# Fitting a helical minibinder to a cyclic nucleotide-binding domain

This site on a cyclic nucleotide-binding domain-containing protein posed a mixed chemical problem: exposed isoleucine, leucine and methionine side chains lay among charged ones. A binder had to cover nonpolar surface without stripping water from charges it could not partner.

Target sequence: MKLIEHIPLIKQMEIINRLSFFREFSLSERQVLLESFSHLYLVKQGRAVFKQYDTDKRLYIVLSGSLMVFKQSHLLELGTIEPGEFIGEGAFINNREHSTSARAKVDTILLAITPEALTRLPNVIREKIKDRIIEGMSERITKLSTYLESRS

Starting 77-residue minibinder: KKKKEKRKKDLKKFFNFFFSFKSQVFDEVFKLLSSSSSFSFFSKGSDSTYSKVFKALKKVEDLLWDLAEILLEALQQ

Computed backbone of the complex, before any changes:
């Protein structure tokens, strides 16, 4: 992954203002998160974001592009993470090992939040992130369940 | 042919079980999320409540990823 240091805040805001993850954040809350509590990364197509069992504990929110989810044992695509969705929440919230691996399907821009940044965030923003994680997990479970049901 | 048919039948059984179990957990989680004006209940009232909900959802999701893996492997044979 390659750190992106020079995207203007206005451009970052244009991207995230349309994404479902941030829909309940105020504009000022989005700005605070982008300026002081997160980092942007470019992941080139085919490159890994994290591997199953590694020590990366960051929450990743897809801003642009797409990720594939797979298990290290066979590398088959099991599902995708699309803009406004996230991955890495197991390690981020509960310090667990990643149960799956993720790589970029296309050139992908990620917003990364560390566990340390979560503890430093204003309480309102921290709690909104935690709520978004629960809701997003529920949505992802429904999406995957629907996919599997259609295949049966 | 017989081996493929049995594998398909076993996958259908596992899927039906997970769908039923997931629906129960999903309904319970949405009741908690919608039960009050307070998402702050999760953050103020108990870190253990948030952790329990998170762990339950994560267990369900992990099982669904495992099931997806088994299904895709079976389809590729």
């Amino acid at each position: 992954m390659k750190l992106i240091e020079h995207i203007p805040l206005i451009k970052q805001m244009e991207i995230i203002n349309r994404l479902s993850f941030f829909r309940e954040f105020s504009l000022s809350e989005r700005q605070v998160l982008l300026e002081s509590f997160s980092h942007l990364y470019l992941v080139k197509q085919g490159r890994a974001v994290f591997k199953q069992y590694d020590t990366d504990k960051r929450l990743y929110i897809v801003l642009s592009g797409s990720l594939m989810v797979f298990k290290q044992s066979h590398l088959l695509e099991l599902g995708t993470i699309e803009p406004g969705e996230f991955i890495g929440e197991g390690a981020f919230i509960n310090n667990r090992e990643h149960s799956t691996s993720a790589r970029a399907k296309v050139d992908t821009i990620l917003l990364a939040i560390t566990p340390e940044a979560l503890t430093r965030l204003p309480n309102v923003i921290r709690e909104k992130i935690k709520d978004r994680i629960i809701e997003g997990m529920s949505e992802r479970i429904t999406k995957l369940s629907t996919y599997l049901e259609s295949r049966s | 042919k017989k081996k493929k048919e049995k594998r398909k039948k076993d996958l259908k059984k596992f899927f039906n079980f997970f769908f039923s179990f997931k629906s129960q957990v999903f309904d319970e989680v949405f009741k908690l999320l919608s039960s009050s004006s307070s998402f702050s209940f999760f953050s103020k009232g108990s870190d253990s409540t948030y952790s329990k909900v998170f762990k339950a959802l994560k267990k369900v999701e992990d099982l669904l990823w495992d099931l997806a893996e088994i299904l895709l492997e079976a389809l590729q044979q």

The binder met the target mainly through its second helix. Each variant was made from, and compared with, the template, meaning the best design so far. All structures and effects on binding were computed, not measured, and reflect how a structure prediction model judged the interface.

## 1. E61Q/L71V/E73Q

In the E61Q/L71V/E73Q variant, predicted recognition of the target was better. On the second helix, E61 had paired with target R140 but sat near the like charge of target E89. Neutral Q61 hydrogen-bonded to both, plausibly relieving repulsion. Position 71 shifted from target R151 to L148, while 73 stayed marginal. No replacement was isolated, and all three entered the template.

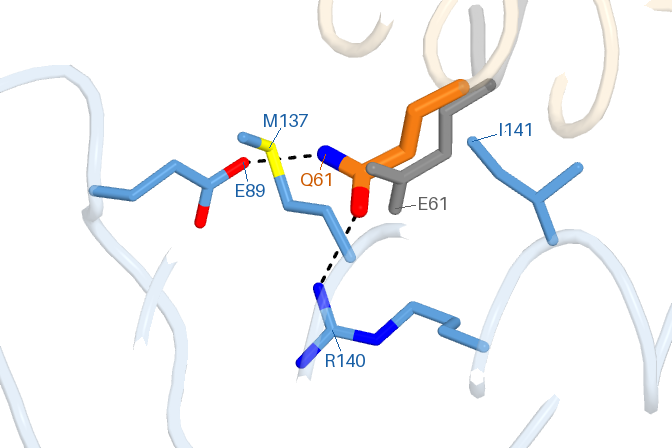
E61Q beside target E89, M137, R140 and I141, with the old side chain gray, the new one orange and target residues blue. The close-ups each come from a single predicted structure, whose polar contacts are dashed; the text follows the consensus of the predictions, so the two can differ.

## 2. D47Q/E69D/L72R

Carrying D47Q/E69D/L72R, the binder was expected to bind less readily. Q47 gave up a salt bridge to target K130, and R72 lost target L148 while reaching the backbone of target E77. These losses may have outweighed the new hydrogen bonds from D69 to target S73 and H74. The template stayed.

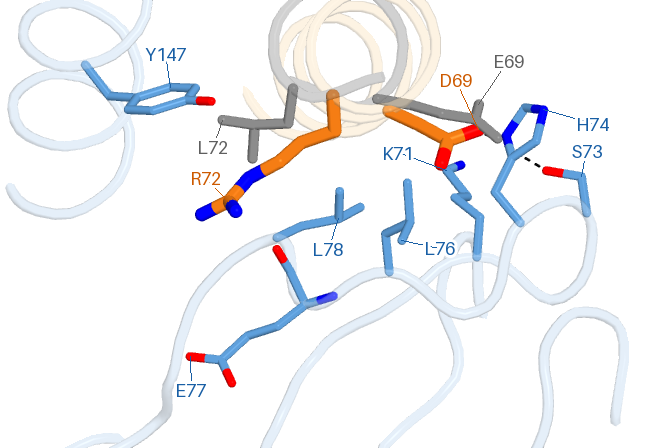
E69D and L72R near target K71, S73, H74, L76, E77 and L78.

## 3. K58F

The model suggested that K58F left recognition about the same. Midway along the second helix, K58 had formed a salt bridge with target E89. The phenyl ring instead lay against target E89, G90, R96 and M137. Added burial apparently just offset the lost charge pair, and the template kept lysine.

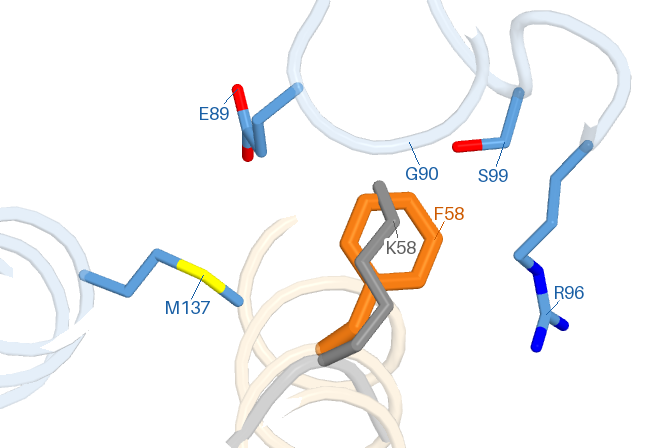
K58F among target E89, G90, R96 and M137.

## 4. F19A/F26K/F42G

With F19A/F26K/F42G, the design was predicted to rank below the template. On the first helix, F19 had covered target S145 and E149, and F26 target I141. In the binder's loop, F42 had met target E127 and K128. Each new residue only grazed the target, suggesting a cost in buried surface, and none was kept.

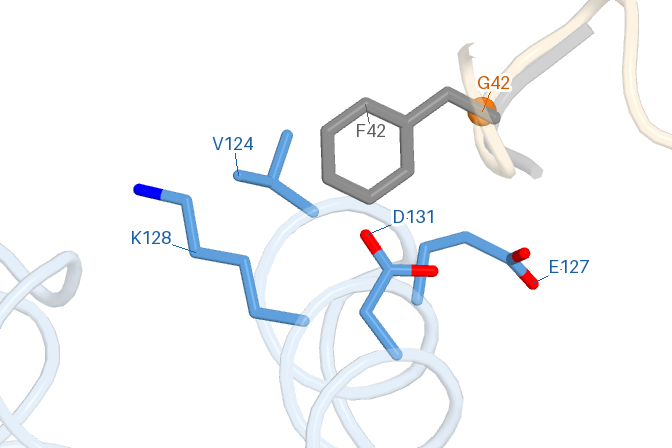
F42G opposite target V124, E127, K128 and D131.

## 5. W65N/L72F/Q73L

The W65N/L72F/Q73L variant was computed to bind far more weakly than the template. W65 had spanned target V69, L78, T100, R140 and L144, of which small, polar N65 reached only L78. F72 lost target L78 and L148, while L73 gained target H74. Uncovering this largely nonpolar patch probably hurt, though blame could not be divided. The variant was dropped.

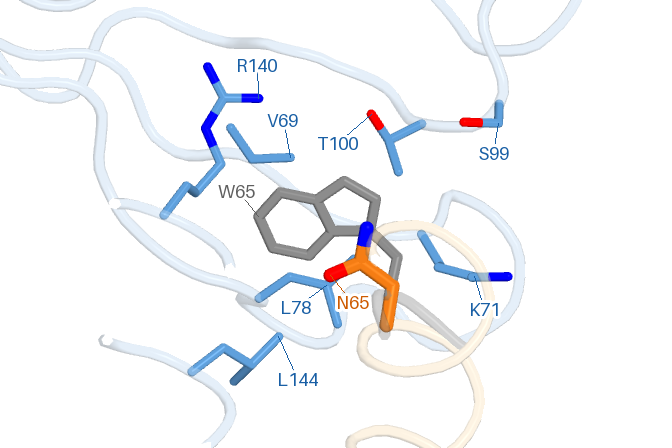
W65N facing target V69, L78, T100, R140 and L144.

## 6. L72R

With L72R alone, modelled recognition was poorer. Near the end of the second helix, L72 had touched target L76, L78 and L148. Arginine retained only L78 of these and hydrogen-bonded to the backbone of target E77, seemingly a poor trade among leucines. This may also help explain variant 2. Leucine stayed.

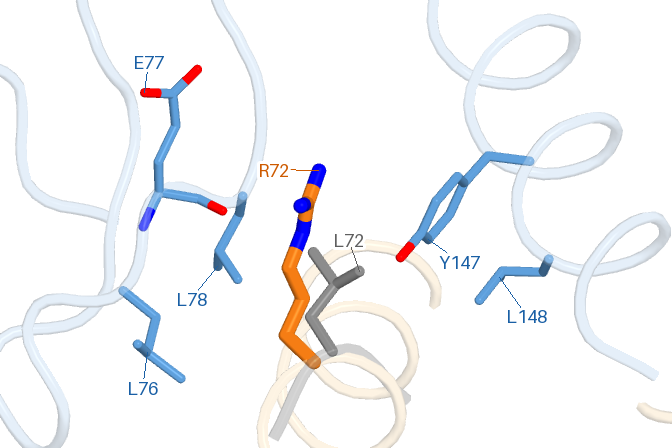
L72R alongside target L76, E77, L78 and L148.

## 7. Q61Y

Given Q61Y, the binder was predicted to engage the target far less readily. Q61 had hydrogen-bonded to target E89 and R140 while resting against target M137 and I141. The variant could not be placed reliably, so its contacts were unknown. Tyrosine may have been too bulky here, and glutamine was retained.

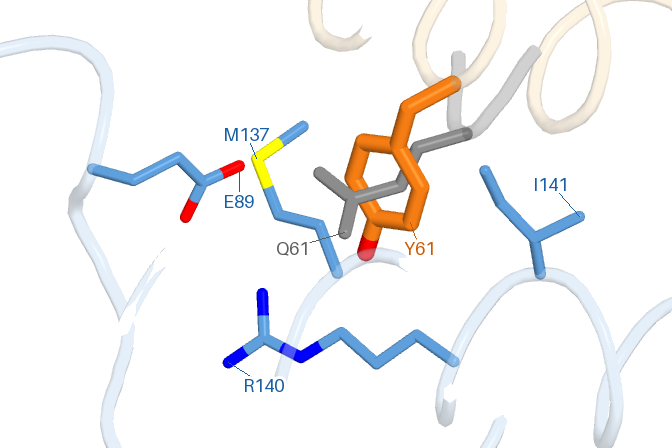
Q61Y with target E89, M137, R140 and I141.

## 8. S20A/K58F/I70Y

The model indicated that S20A/K58F/I70Y enhanced recognition. F58 again exchanged a salt bridge for contact with target E89, G90, R96 and M137, but that replacement alone had been neutral. Binder positions 20 and 70 had no consistent contact before or after, so their contacts did not explain the gain. An indirect effect on the helices was possible. This variant became the template.

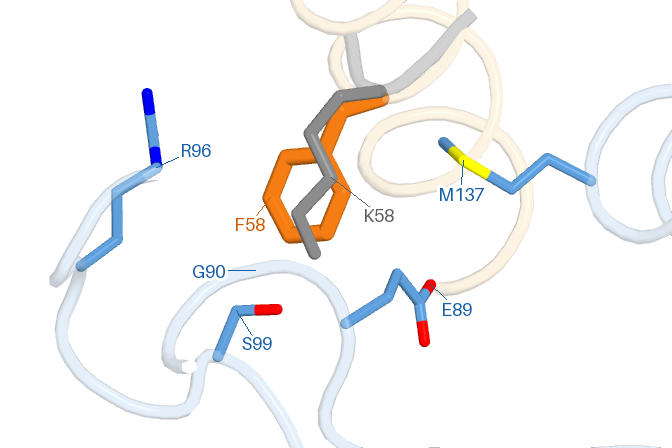
K58F next to target E89, G90, R96 and M137.

## 9. F18N/L67I/L72Y

With F18N/L67I/L72Y, the binder's predicted rank fell far below the template's. N18 lost the contact F18 had made with target S145, yet I67 still met target L148, and Y72 still met target L76 and L78. These modest changes did not readily account for so large a drop. None was carried forward.

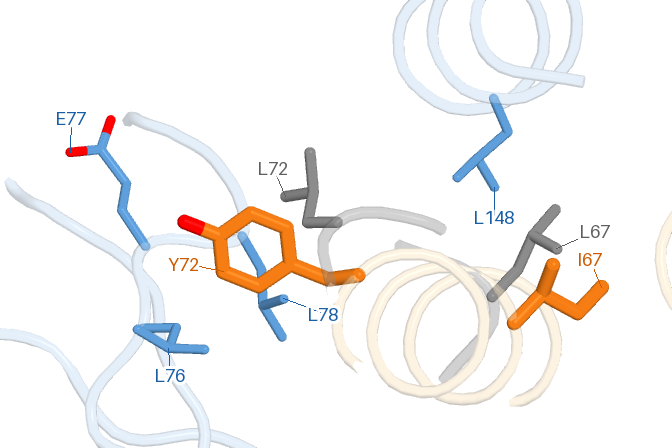
L72Y and L67I near target L76, E77, L78 and L148.

## 10. F54L/K55N/L57I

The F54L/K55N/L57I binder was computed to bind much more weakly. F54 had nestled among target residues including I93, I133, I134 and M137, whereas L54 merely brushed I93. I57 loosened the hold L57 had on target I134 and I141. A hydrogen bond from N55 to target N94 apparently could not replace this hydrophobic packing, and the template stood.

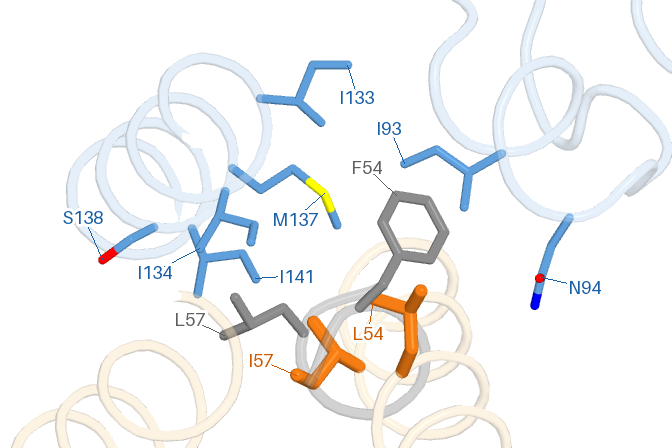
F54L and L57I against target I93, I133, I134, M137 and I141.

## 11. F18M/F42P/L64E

In the F18M/F42P/L64E variant, predicted recognition was far poorer, and no dependable binding geometry emerged. L64 had rested on target I141, L144 and S145, where burying a carboxylate should be costly. Proline might also have distorted the binder's loop, and M18 could have contributed. All three were discarded.

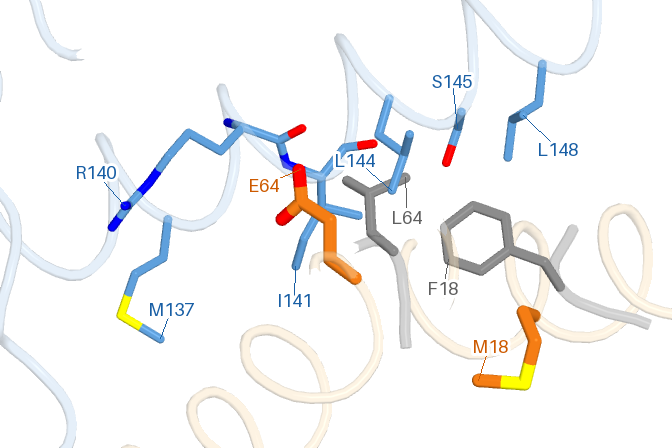
L64E and F18M by target I141, L144, S145 and L148.

## 12. F26Y/Q61Y/W65S

Bearing F26Y/Q61Y/W65S, the binder was expected to bind far less readily, and its placement was again uncertain. Q61Y had produced such a result by itself. The separate effects of adding a hydroxyl near target I141 and removing the binder's tryptophan ring therefore could not be read. The template was unchanged.

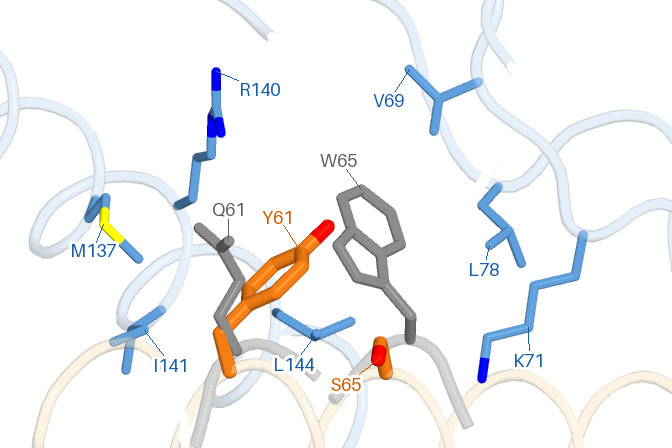
W65S and Q61Y amid target V69, L78, R140, I141 and L144.

## 13. W65Y

The model suggested that W65Y improved recognition. Tyrosine preserved the contacts with target V69, L78, T100 and L144 but shed those with target K71 and R140. A smaller aromatic ring may have covered the nonpolar patch without crowding its charged rim, whereas asparagine and serine were probably too small. Y65 joined the template.

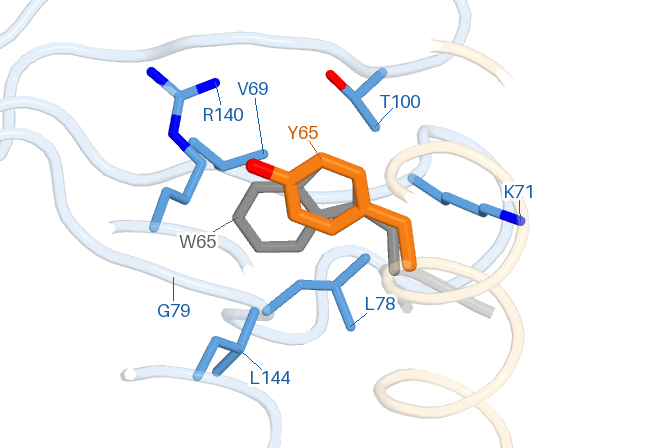
W65Y among target V69, K71, L78, T100, R140 and L144.

## 14. L75E

With L75E, the binder was predicted to rank beneath the template. Near the binder's C-terminus, L75 had leaned on target R151, and glutamate formed a salt bridge with it instead. Exposed charge pairs compete with water, so this one may have been worth less than the packing it replaced. Leucine was kept.

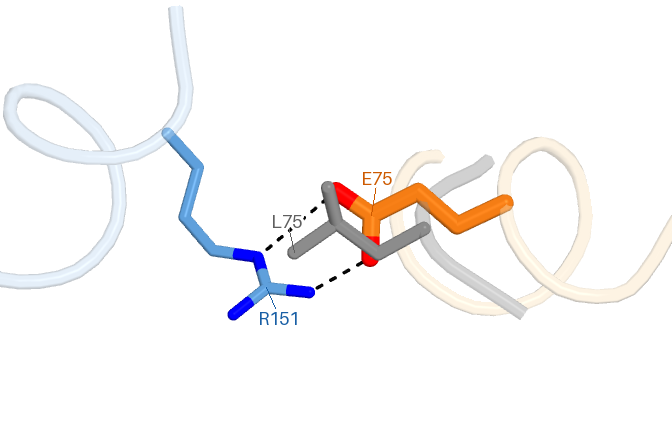
L75E beside target R151.

## 15. S35L/V60T/L67M

The S35L/V60T/L67M variant was modelled as binding more weakly than the template. Position 35 still made no steady contact, T60 still met target I141, and M67 still met target L148. A hydroxyl against isoleucine could have been unfavorable, but the contacts left the cause open. The template remained.

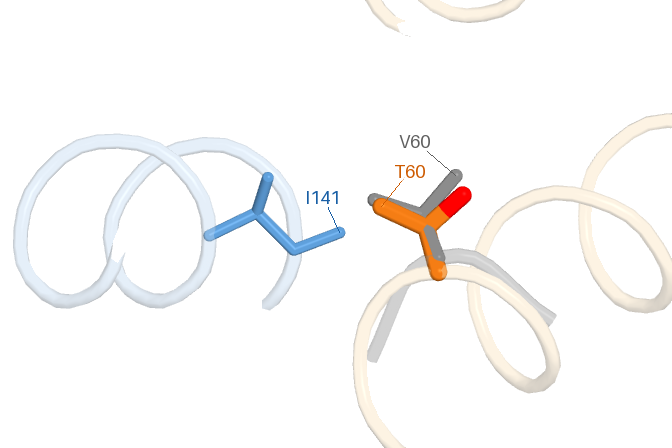
V60T opposite target I141.

## 16. A68V

In the A68V variant, computed recognition was far poorer. A68 had fitted against target L78 and L148. Valine kept both and added target Y147, but binder F15, F19 and K22 on the first helix each lost contact with a target neighbor. The branched side chain may have wedged the partners apart, and alanine stayed.

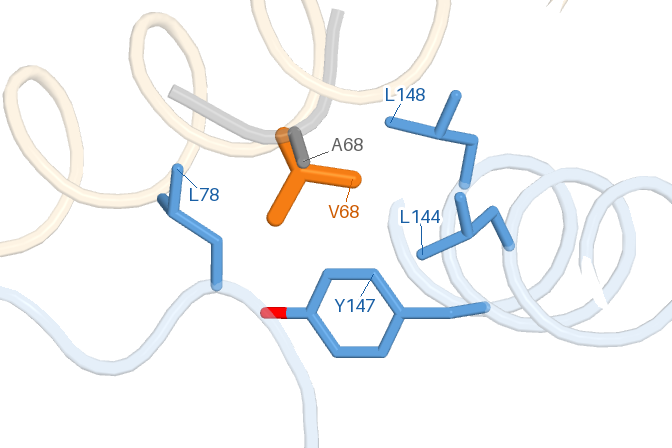
A68V among target L78, L144, Y147 and L148.

## The resulting design

Variant 13 was the best overall, with a confidently modelled interface and a predicted rank far above the start. It carried S20A/K58F/E61Q/W65Y/I70Y/L71V/E73Q.

Final sequence: KKKKEKRKKDLKKFFNFFFAFKSQVFDEVFKLLSSSSSFSFFSKGSDSTYSKVFKALFKVQDLLYDLAEYVLQALQQ

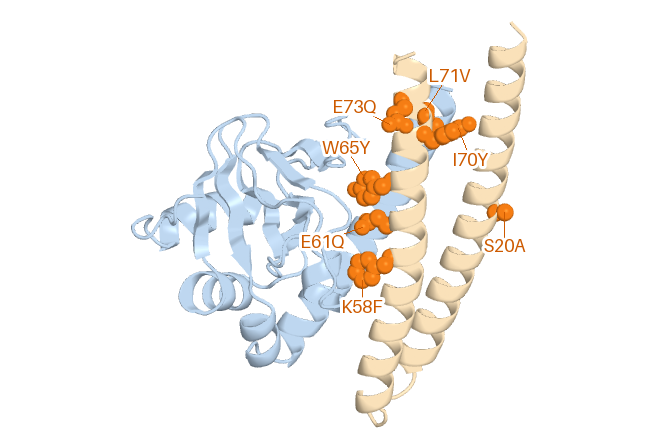
The final complex, with the target pale blue, the binder pale orange and side chains that differ from the start as orange spheres.

## What this target wants

The predictions favored a nonpolar stripe along the binder's second helix: F54, L57, V60 and L64 against the target helix bearing I134, M137, I141 and L144, supported by binder F19 and F26. They also favored glutamine at 61 to bridge target E89 and R140, tyrosine at 65 over target V69 and L78, a small alanine at 68, and leucines at 72 and 75. Position 58 accepted lysine or phenylalanine.

Single replacements argued against tyrosine at 61, valine at 68, arginine at 72 and glutamate at 75. Combined replacements suggested, less directly, avoiding small side chains at 65, loss of the ring at 54 and charge at 64. New hydrogen bonds or salt bridges generally did not rescue predicted binding when nonpolar packing was lost.